Mutating a minibinder against a Samistivirus minor tail protein

The target is a minor tail protein from Samistivirus, and the sequence used here may be a single domain of it. Its site consists of an exposed beta strand, with a helix on one side and a neighboring strand and charged loop on the other.

Target sequence: MGVRVKIYFRGRDNSLDAYILDTTPDAINTAWNDAVYSEQEVFNLTDQTGTRLAITVKNVDMLVTVKWNGI

Starting binder, 76 residues: GLPRILRLSFPYPNRGKARIAILEVVAEDADPKNEDKPAKITLYYVKDGEPRTANFLSIRAIRRAVERHPDELVLD

In silico complex, binder last:
């Protein structure tokens, strides 16, 4: 069970897609909103390969979450 | 927030666009008269038969997303 996170940055047409294992869309949405509420500069994700993604919050136009089966 | 199901206005016609069905919009601190005001805006929708959630930081971010990322947000 996992999540496909599509991150659309200001000024760019294509999303950065991250595939996260062992989580849900609601968990990612909560973590994102917590980062925003706490005024964090960076939102961190760890993808299915173990790669850490550091996303500058203010550069994000839209963050999309959708269920991904984690194959 | 009180209203749970709203339709977003898109500048594009129905034909040839990605098709979404909006289930609910939840907005906190959003001000239609100050679109740059920081806000917490969550769109719950269905695209291609899959439930999705989009998270925005302001009304202005929604307008940018509709214009720049129509493949994700365009209503049919």
């Amino acid at each position: 069970m996992g999540v496909r996170v599509k991150i659309y940055f200001r000024g760019r047409d294509n999303s950065l897609d991250a595939y996260i294992l062992d989580t849900t869309p609601d968990a990612i949405n909560t973590a994102w909103n917590d980062a925003v509420y706490s005024e964090q500069e960076v939102f961190n994700l760890t993808d299915q390969t173990g790669t850490r993604l550091a996303i500058t919050v203010k550069n994000v136009d839209m963050l999309v979450t959708v269920k991904w089966n984690g194959i | 927030g009180l209203p749970r199901i709203l339709r977003l206005s898109f500048p594009y016609p129905n034909r040839g666009k990605a098709r979404i069905a909006i289930l609910e919009v939840v907005a906190e601190d959003a001000d239609p008269k100050n679109e740059d005001k920081p806000a917490k805006i969550t769109l719950y929708y269905v695209k291609d038969g899959e439930p999705r959630t989009a998270n925005f930081l302001s009304i202005r971010a929604i307008r940018r997303a509709v214009e720049r990322h129509p493949d994700e947000l365009v209503l049919d």

All structures here are computed, as is every gain or loss in binding, and none has been checked by experiment.

The binder's fourth strand pairs with the exposed target strand, with binder Thr53 and Asn55 making backbone hydrogen bonds to target Thr65 and Leu63. Several binder side chains gather around the target's Met62. Each step mutates the parent, meaning the best binder so far.

Step 1. R52P/L57G changes both ends of the pairing segment. Arg52, in the fourth strand, lies against target Val64 and Val66, while Leu57, in the following loop, rests on target Trp32 and Val36. The pair is predicted to be very harmful. Both new residues only graze the target. Proline may distort the strand and glycine gives up a hydrophobic side chain, but their effects cannot be separated.

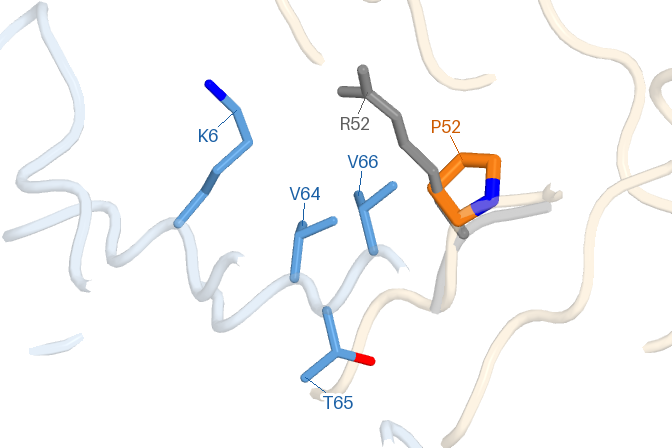
R52P beside target Val64, Thr65 and Val66, with the old side chain gray, the new one orange and target residues blue. These views use one predicted model apiece and draw its polar contacts as dashes; only those that persist from model to model count as bonds in the text.

Step 2. R52Q alone replaces the same arginine, which covers the two target valines but also sits near the like charge of target Arg4. The prediction is that this is harmful. Gln52 avoids the repulsion and keeps target Val66, yet loses Val64. The packing of arginine's long side chain may be worth more than its charge costs.

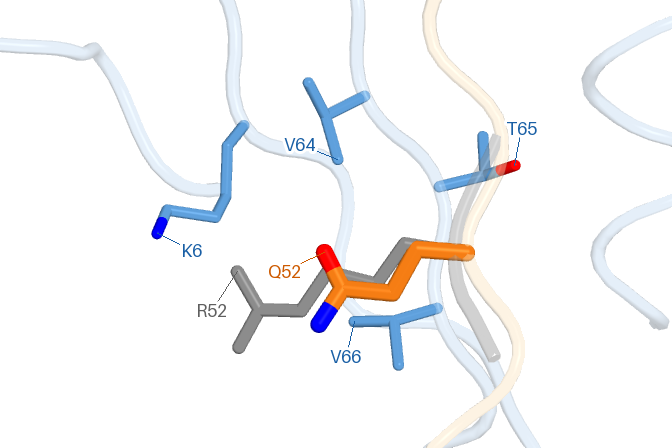
R52Q with target Lys6, Val64 and Val66.

Step 3. F56I alters a fourth-strand residue whose ring lies against target Met62. This mutation is predicted to be strongly harmful. Ile56 still touches the methionine, so the contacts alone do not explain the loss. A broad aromatic ring may fit there, or support the binder's fold, better than a branched side chain.

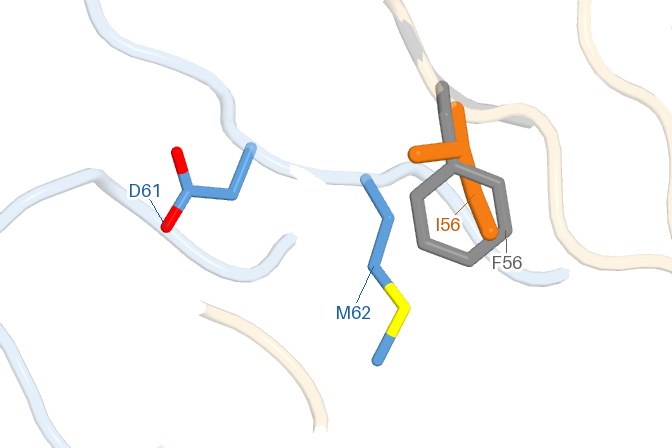
F56I next to target Asp61 and Met62.

Step 4. R68S shortens a first-helix arginine that touches target Gly11 and forms a salt bridge with target Asp13. It is predicted to be harmless but no real gain, so the parent stays. Ser68 hardly reaches the aspartate, suggesting that this salt bridge contributes little, as is common when water competes for the charges.

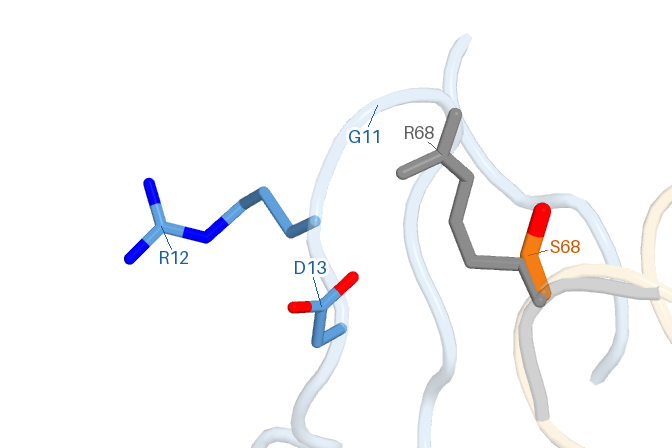
R68S by the target loop of Gly11, Arg12 and Asp13.

Step 5. E50P places proline in the fourth strand, where Glu50 leans on target Val66. The computed effect is harmful. Pro50 keeps that contact, and binder Glu72 even gains a salt bridge to target Lys6. The cost may lie in the backbone, since proline lacks an amide hydrogen and often fits strands poorly.

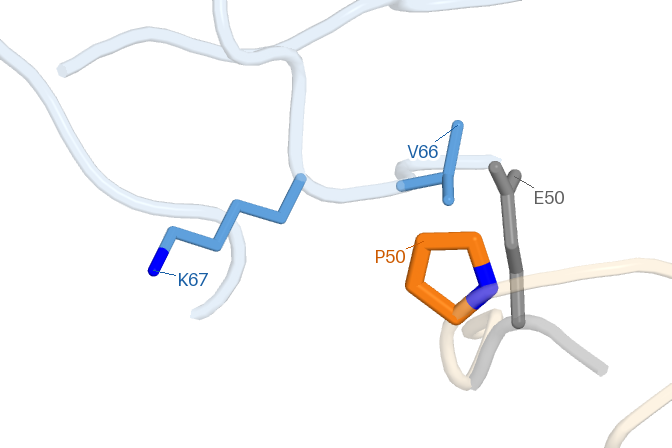
E50P alongside target Val66 and Lys67.

Step 6. R52M/A54Q changes two residues on one face of the fourth strand: Arg52, over target Val64 and Val66, and Ala54, against target Met62. Together they are predicted to be severely harmful. The complex cannot be modelled reliably, so the new contacts are unknown. One possibility is that glutamine is too large for the space alanine occupies.

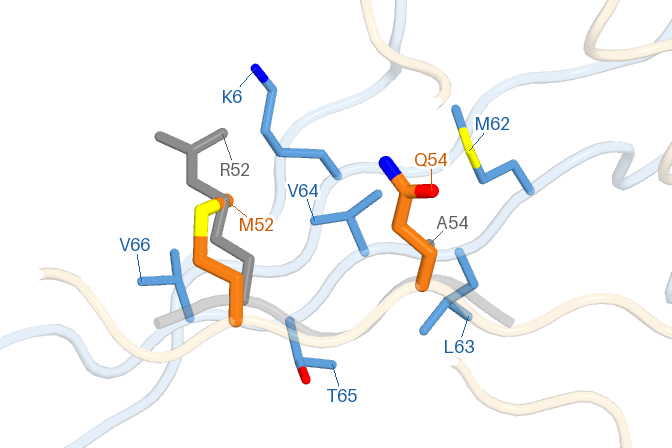
R52M/A54Q along the target strand from Met62 to Val66.

Step 7. R52L/T53W replaces the arginine over those valines and its neighbor Thr53, which touches target Asn29 and pairs with the backbone of target Thr65. A very harmful effect is predicted. No dependable binding arrangement emerges. Tryptophan could crowd the target helix, although losing the arginine may also contribute.

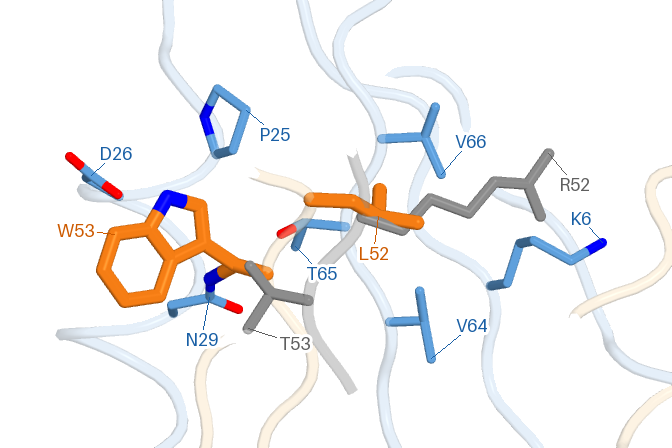
R52L/T53W near target Asn29, Val64, Thr65 and Val66.

Step 8. T53Y/L73A changes the threonine beside target Asn29 along with Leu73, a second-helix residue touching target Met62. This combination is predicted to be highly harmful, and the binder's placement becomes uncertain. Either a bulky ring at the strand pairing or thinner packing around the methionine could be responsible.

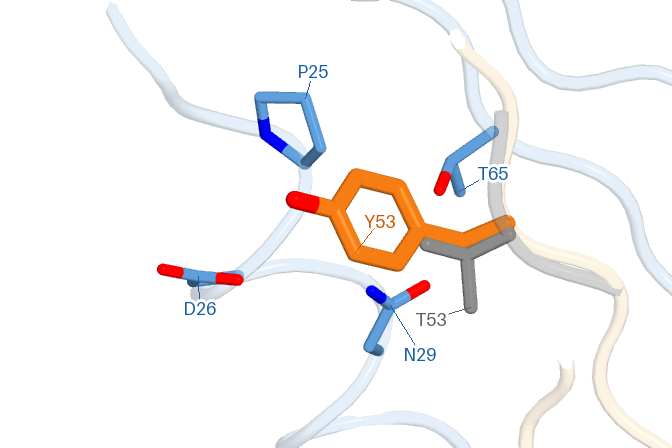
T53Y among target Pro25, Asp26, Asn29 and Thr65.

Step 9. K40R/R64K exchanges one positive residue for another at two sites. Lys40, in the third strand, touches target Asn33. Arg64, in the first helix, forms a salt bridge with target Asp61 and presses against the like-charged target Arg10. The pair is predicted to be helpful and is carried forward. Arg40 extends across target Asn33, Val36 and Tyr37, while Lys64 has no stable contact. Binder Thr42 and Asn55 gain hydrogen bonds to target Asn33, and binder Arg68 bridges to target Asp61. Wider coverage of the helix, reduced repulsion or both may account for the gain.

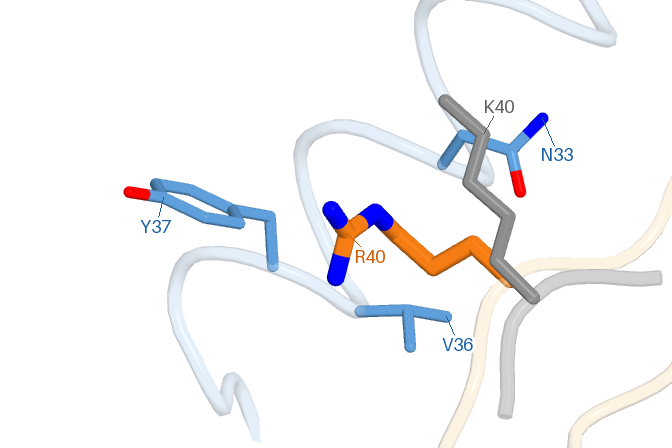
K40R facing target Asn33, Val36 and Tyr37.

Step 10. N55Y/L57F introduces two aromatic rings. Asn55 hydrogen-bonds to target Asn29, Asn33 and the Leu63 backbone, and Leu57 sits among target Trp32, Val36 and Val57. The change is predicted to be very harmful. Tyr55 touches target Trp32 but makes none of those hydrogen bonds, and Phe57 retains only target Val36. Binder Arg40 also loses contacts, so the rings may be pushing the binder away from the helix.

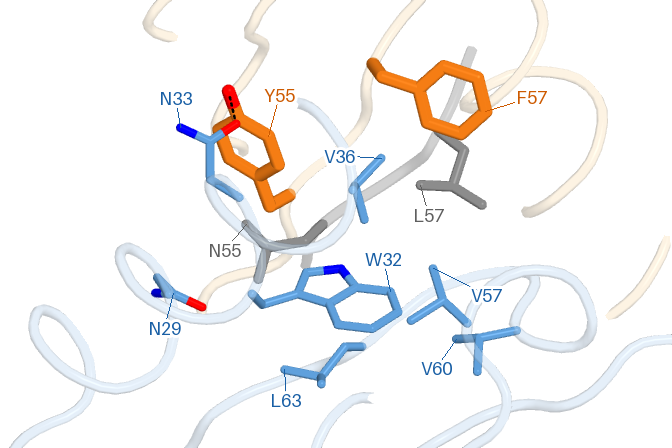
N55Y/L57F with target Asn29, Trp32, Val36 and Leu63.

Step 11. R40V puts a short, branched residue in place of the arginine spanning target Asn33, Val36 and Tyr37. Modelling predicts a harmful result. Val40 misses target Val36, and the hydrogen bonds from binder Thr42 and Asn55 to target Asn33 disappear. Reach seems to matter at this position.

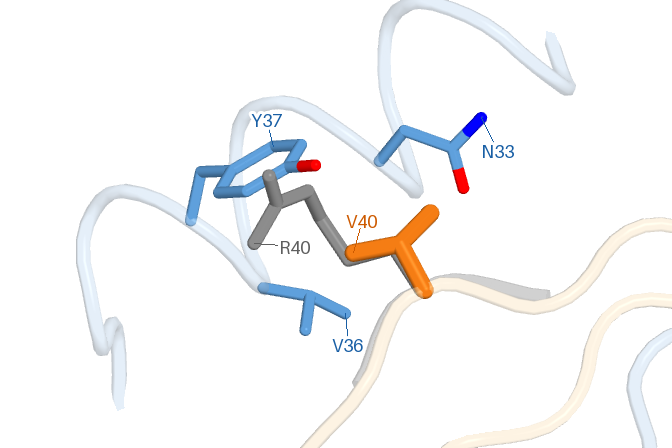
R40V opposite target Asn33, Val36 and Tyr37.

Step 12. T53L/R68N replaces Thr53, beside target Asn29, and Arg68, now salt-bridged to target Asp61. These mutations are jointly predicted to be harmful. Leu53 preserves the backbone pairing and Asn68 hydrogen-bonds to the aspartate. However, binder Asn55 loses its hydrogen bond to target Asn29, and binder Arg40 leaves target Val36. Leucine may disturb the fit along the helix, though it is not tested alone.

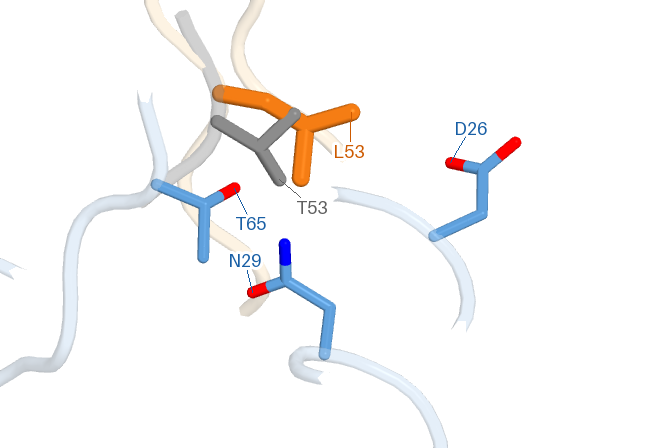
T53L close to target Asp26, Asn29 and Thr65.

Step 13. P38Q/I62V changes loop residue Pro38 and first-helix residue Ile62, neither of which keeps in contact with the target. The result is predicted to be helpful and becomes the parent. Gln38 reaches target Val36, while Val62 stays off the interface. Binder Ala54 settles against target Met62, although the hydrogen bonds to target Asn33 and the salt bridge to target Asp61 lapse. The added packing may explain the gain, but an internal effect of Val62 is also possible.

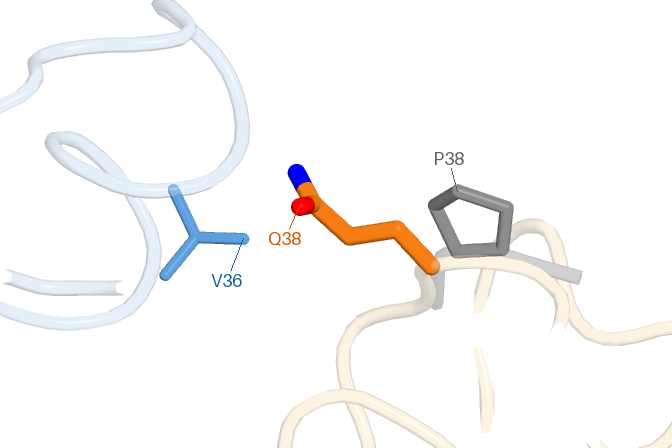
P38Q and target Val36.

Step 14. N55L/F56Y alters adjacent fourth-strand residues: Asn55, hydrogen-bonded to target Asn29 and Leu63, and Phe56, against target Met62. The predicted effect is severely harmful, with no trustworthy model of the complex. Leucine's side chain cannot form hydrogen bonds, and tyrosine adds a hydroxyl beside a nonpolar partner. Either could matter.

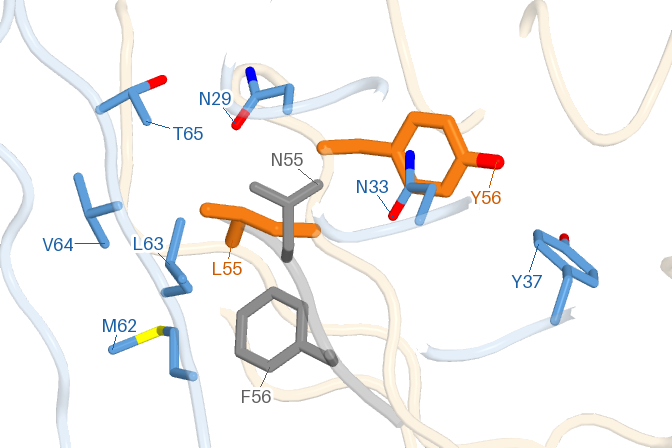
N55L/F56Y amid target Asn29, Asn33, Met62 and Leu63.

Step 15. L57P/H69F changes two loop residues. Leu57 touches target Trp32, Val36 and Val57, and His69 touches target Tyr8, Asp13 and Met62. This variant is predicted to be strongly harmful. Pro57 keeps only target Val36, while Phe69 holds target Tyr8 and Met62 and trades Asp13 for Asp61. Lost leucine packing is a plausible cause, without ruling out a cost from the phenylalanine.

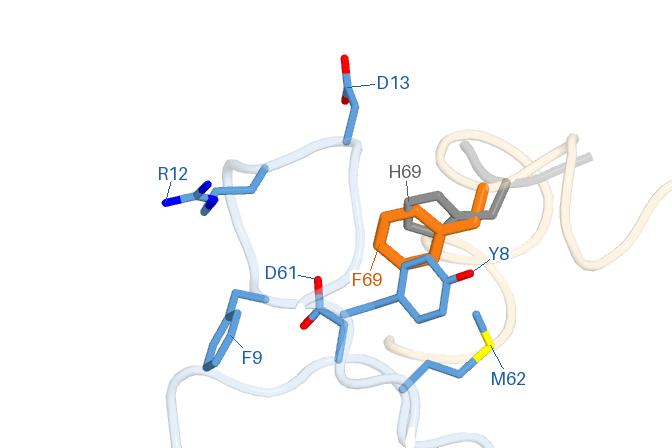
H69F near target Tyr8, Asp13, Asp61 and Met62.

Step 16. L57Y mutates only the leucine nestled among target Trp32, Val36 and Val57. It is predicted to be very harmful. Tyr57 merely brushes target Val36, Val60 and Asp61, and new contacts from binder Arg68 and His69 to that aspartate do not compensate. This nonpolar patch apparently suits leucine's shape better than a long, flat ring with a polar tip.

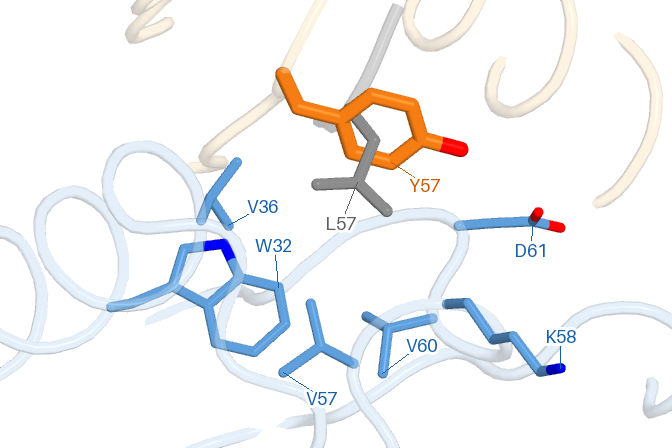
L57Y with target Trp32, Val36, Val57, Val60 and Asp61.

Step 17. E50S/A54Q replaces fourth-strand residues Glu50 and Ala54, which meet target Val66 and Met62, respectively. The prediction is a highly harmful change, and the binder cannot be placed with confidence. Both variants containing A54Q behave this way, which hints at crowding near the methionine, although neither isolates the mutation.

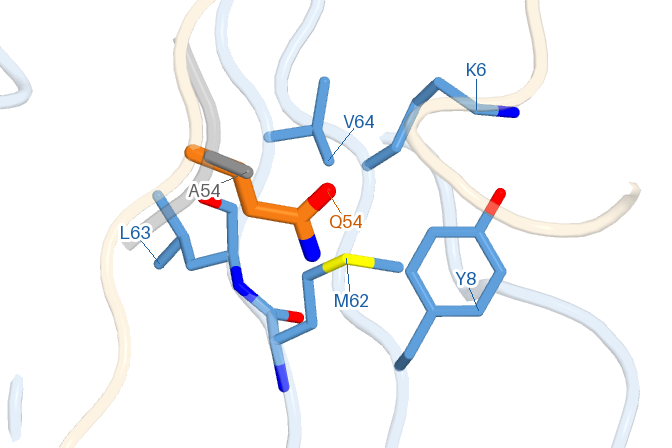
A54Q, with the variant laid onto the parent's pose, beside target Tyr8, Met62 and Val64.

Step 18. R40G/R68K removes the side chain spanning target Asn33, Val36 and Tyr37 and replaces Arg68, which in this parent only skims the target loop from Gly11 to Asp13. The pair is predicted to be harmful. Gly40 makes a backbone hydrogen bond to target Tyr37, and Lys68 forms a salt bridge with target Asp61. These probably fail to replace the packing of binder Arg40, consistent with step 11.

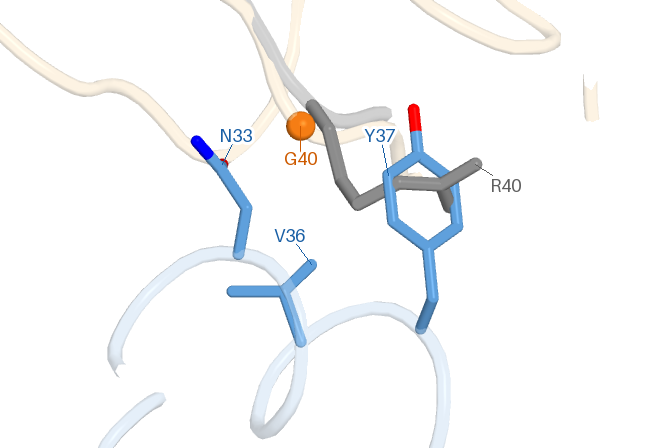
R40G across from target Asn33, Val36 and Tyr37.

Step 19. S9A removes a hydroxyl from Ser9, a first-strand residue with no lasting target contact. The mutation is predicted to be helpful and is kept. Ala9 also stays off the interface, so contacts do not explain the gain. An effect on the binder's own fold is possible.

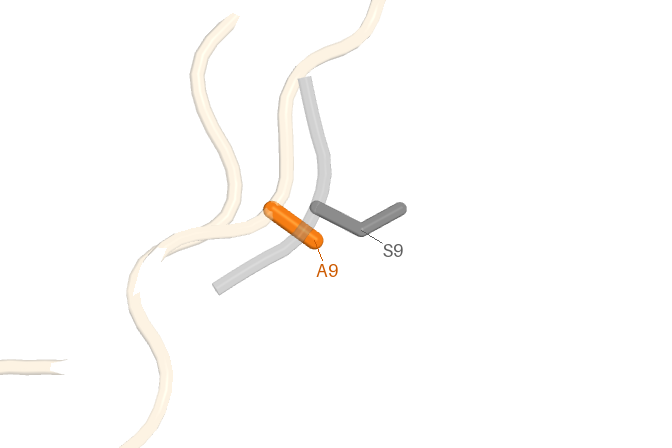
S9A, with no target residue close enough to be drawn.

The best design is the product of step 19 and carries S9A/P38Q/K40R/I62V/R64K. It is predicted to bind far better than the starting binder, and its interface is modelled with confidence.

Final sequence: GLPRILRLAFPYPNRGKARIAILEVVAEDADPKNEDKQARITLYYVKDGEPRTANFLSIRAVRKAVERHPDELVLD

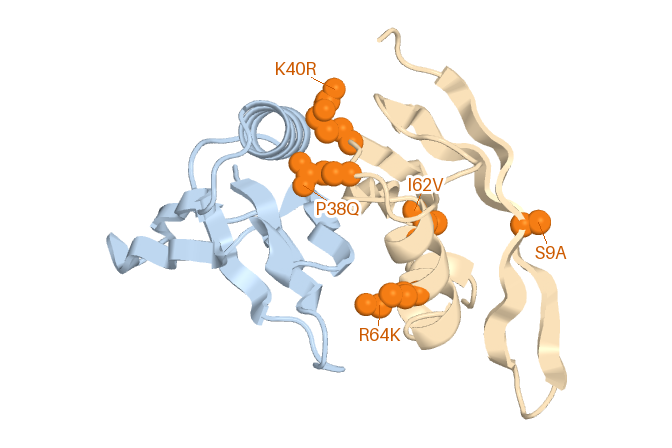
The whole final complex, with the target pale blue, the binder pale orange and side chains that differ from the start as orange spheres.

For this target, the predictions favor a binder strand that pairs with the backbone of target Leu63 and Thr65. Compact polar residues, Thr53 and Asn55, suit this strand, and both hydrogen-bond to target Asn29 in the final model. On its other face, the binder's small Ala54 and aromatic Phe56 join Ala65, His69 and Leu73 around target Met62. The binder's long Arg52 covers target Val64 and Val66 despite nearby positive charges.

Along the target helix, the predictions favor binder Leu57 against target Trp32 and Val36, and the far-reaching binder Arg40 across target Asn33, Val36 and Tyr37. Binder Gln38 adds a contact there, though its separate value is untested. Binder Lys64 and Arg68 end up salt-bridged to target Asp61 and Asp13, but these pairings come and go, and the one to Asp13 appears dispensable.

The changes to avoid, by these predictions, are proline in the pairing strand, a short side chain at binder position 40, isoleucine in place of Phe56, and replacement of Arg52 or Leu57. Larger residues at binder positions 53 to 55 also look unfavorable, although that evidence comes entirely from paired mutations.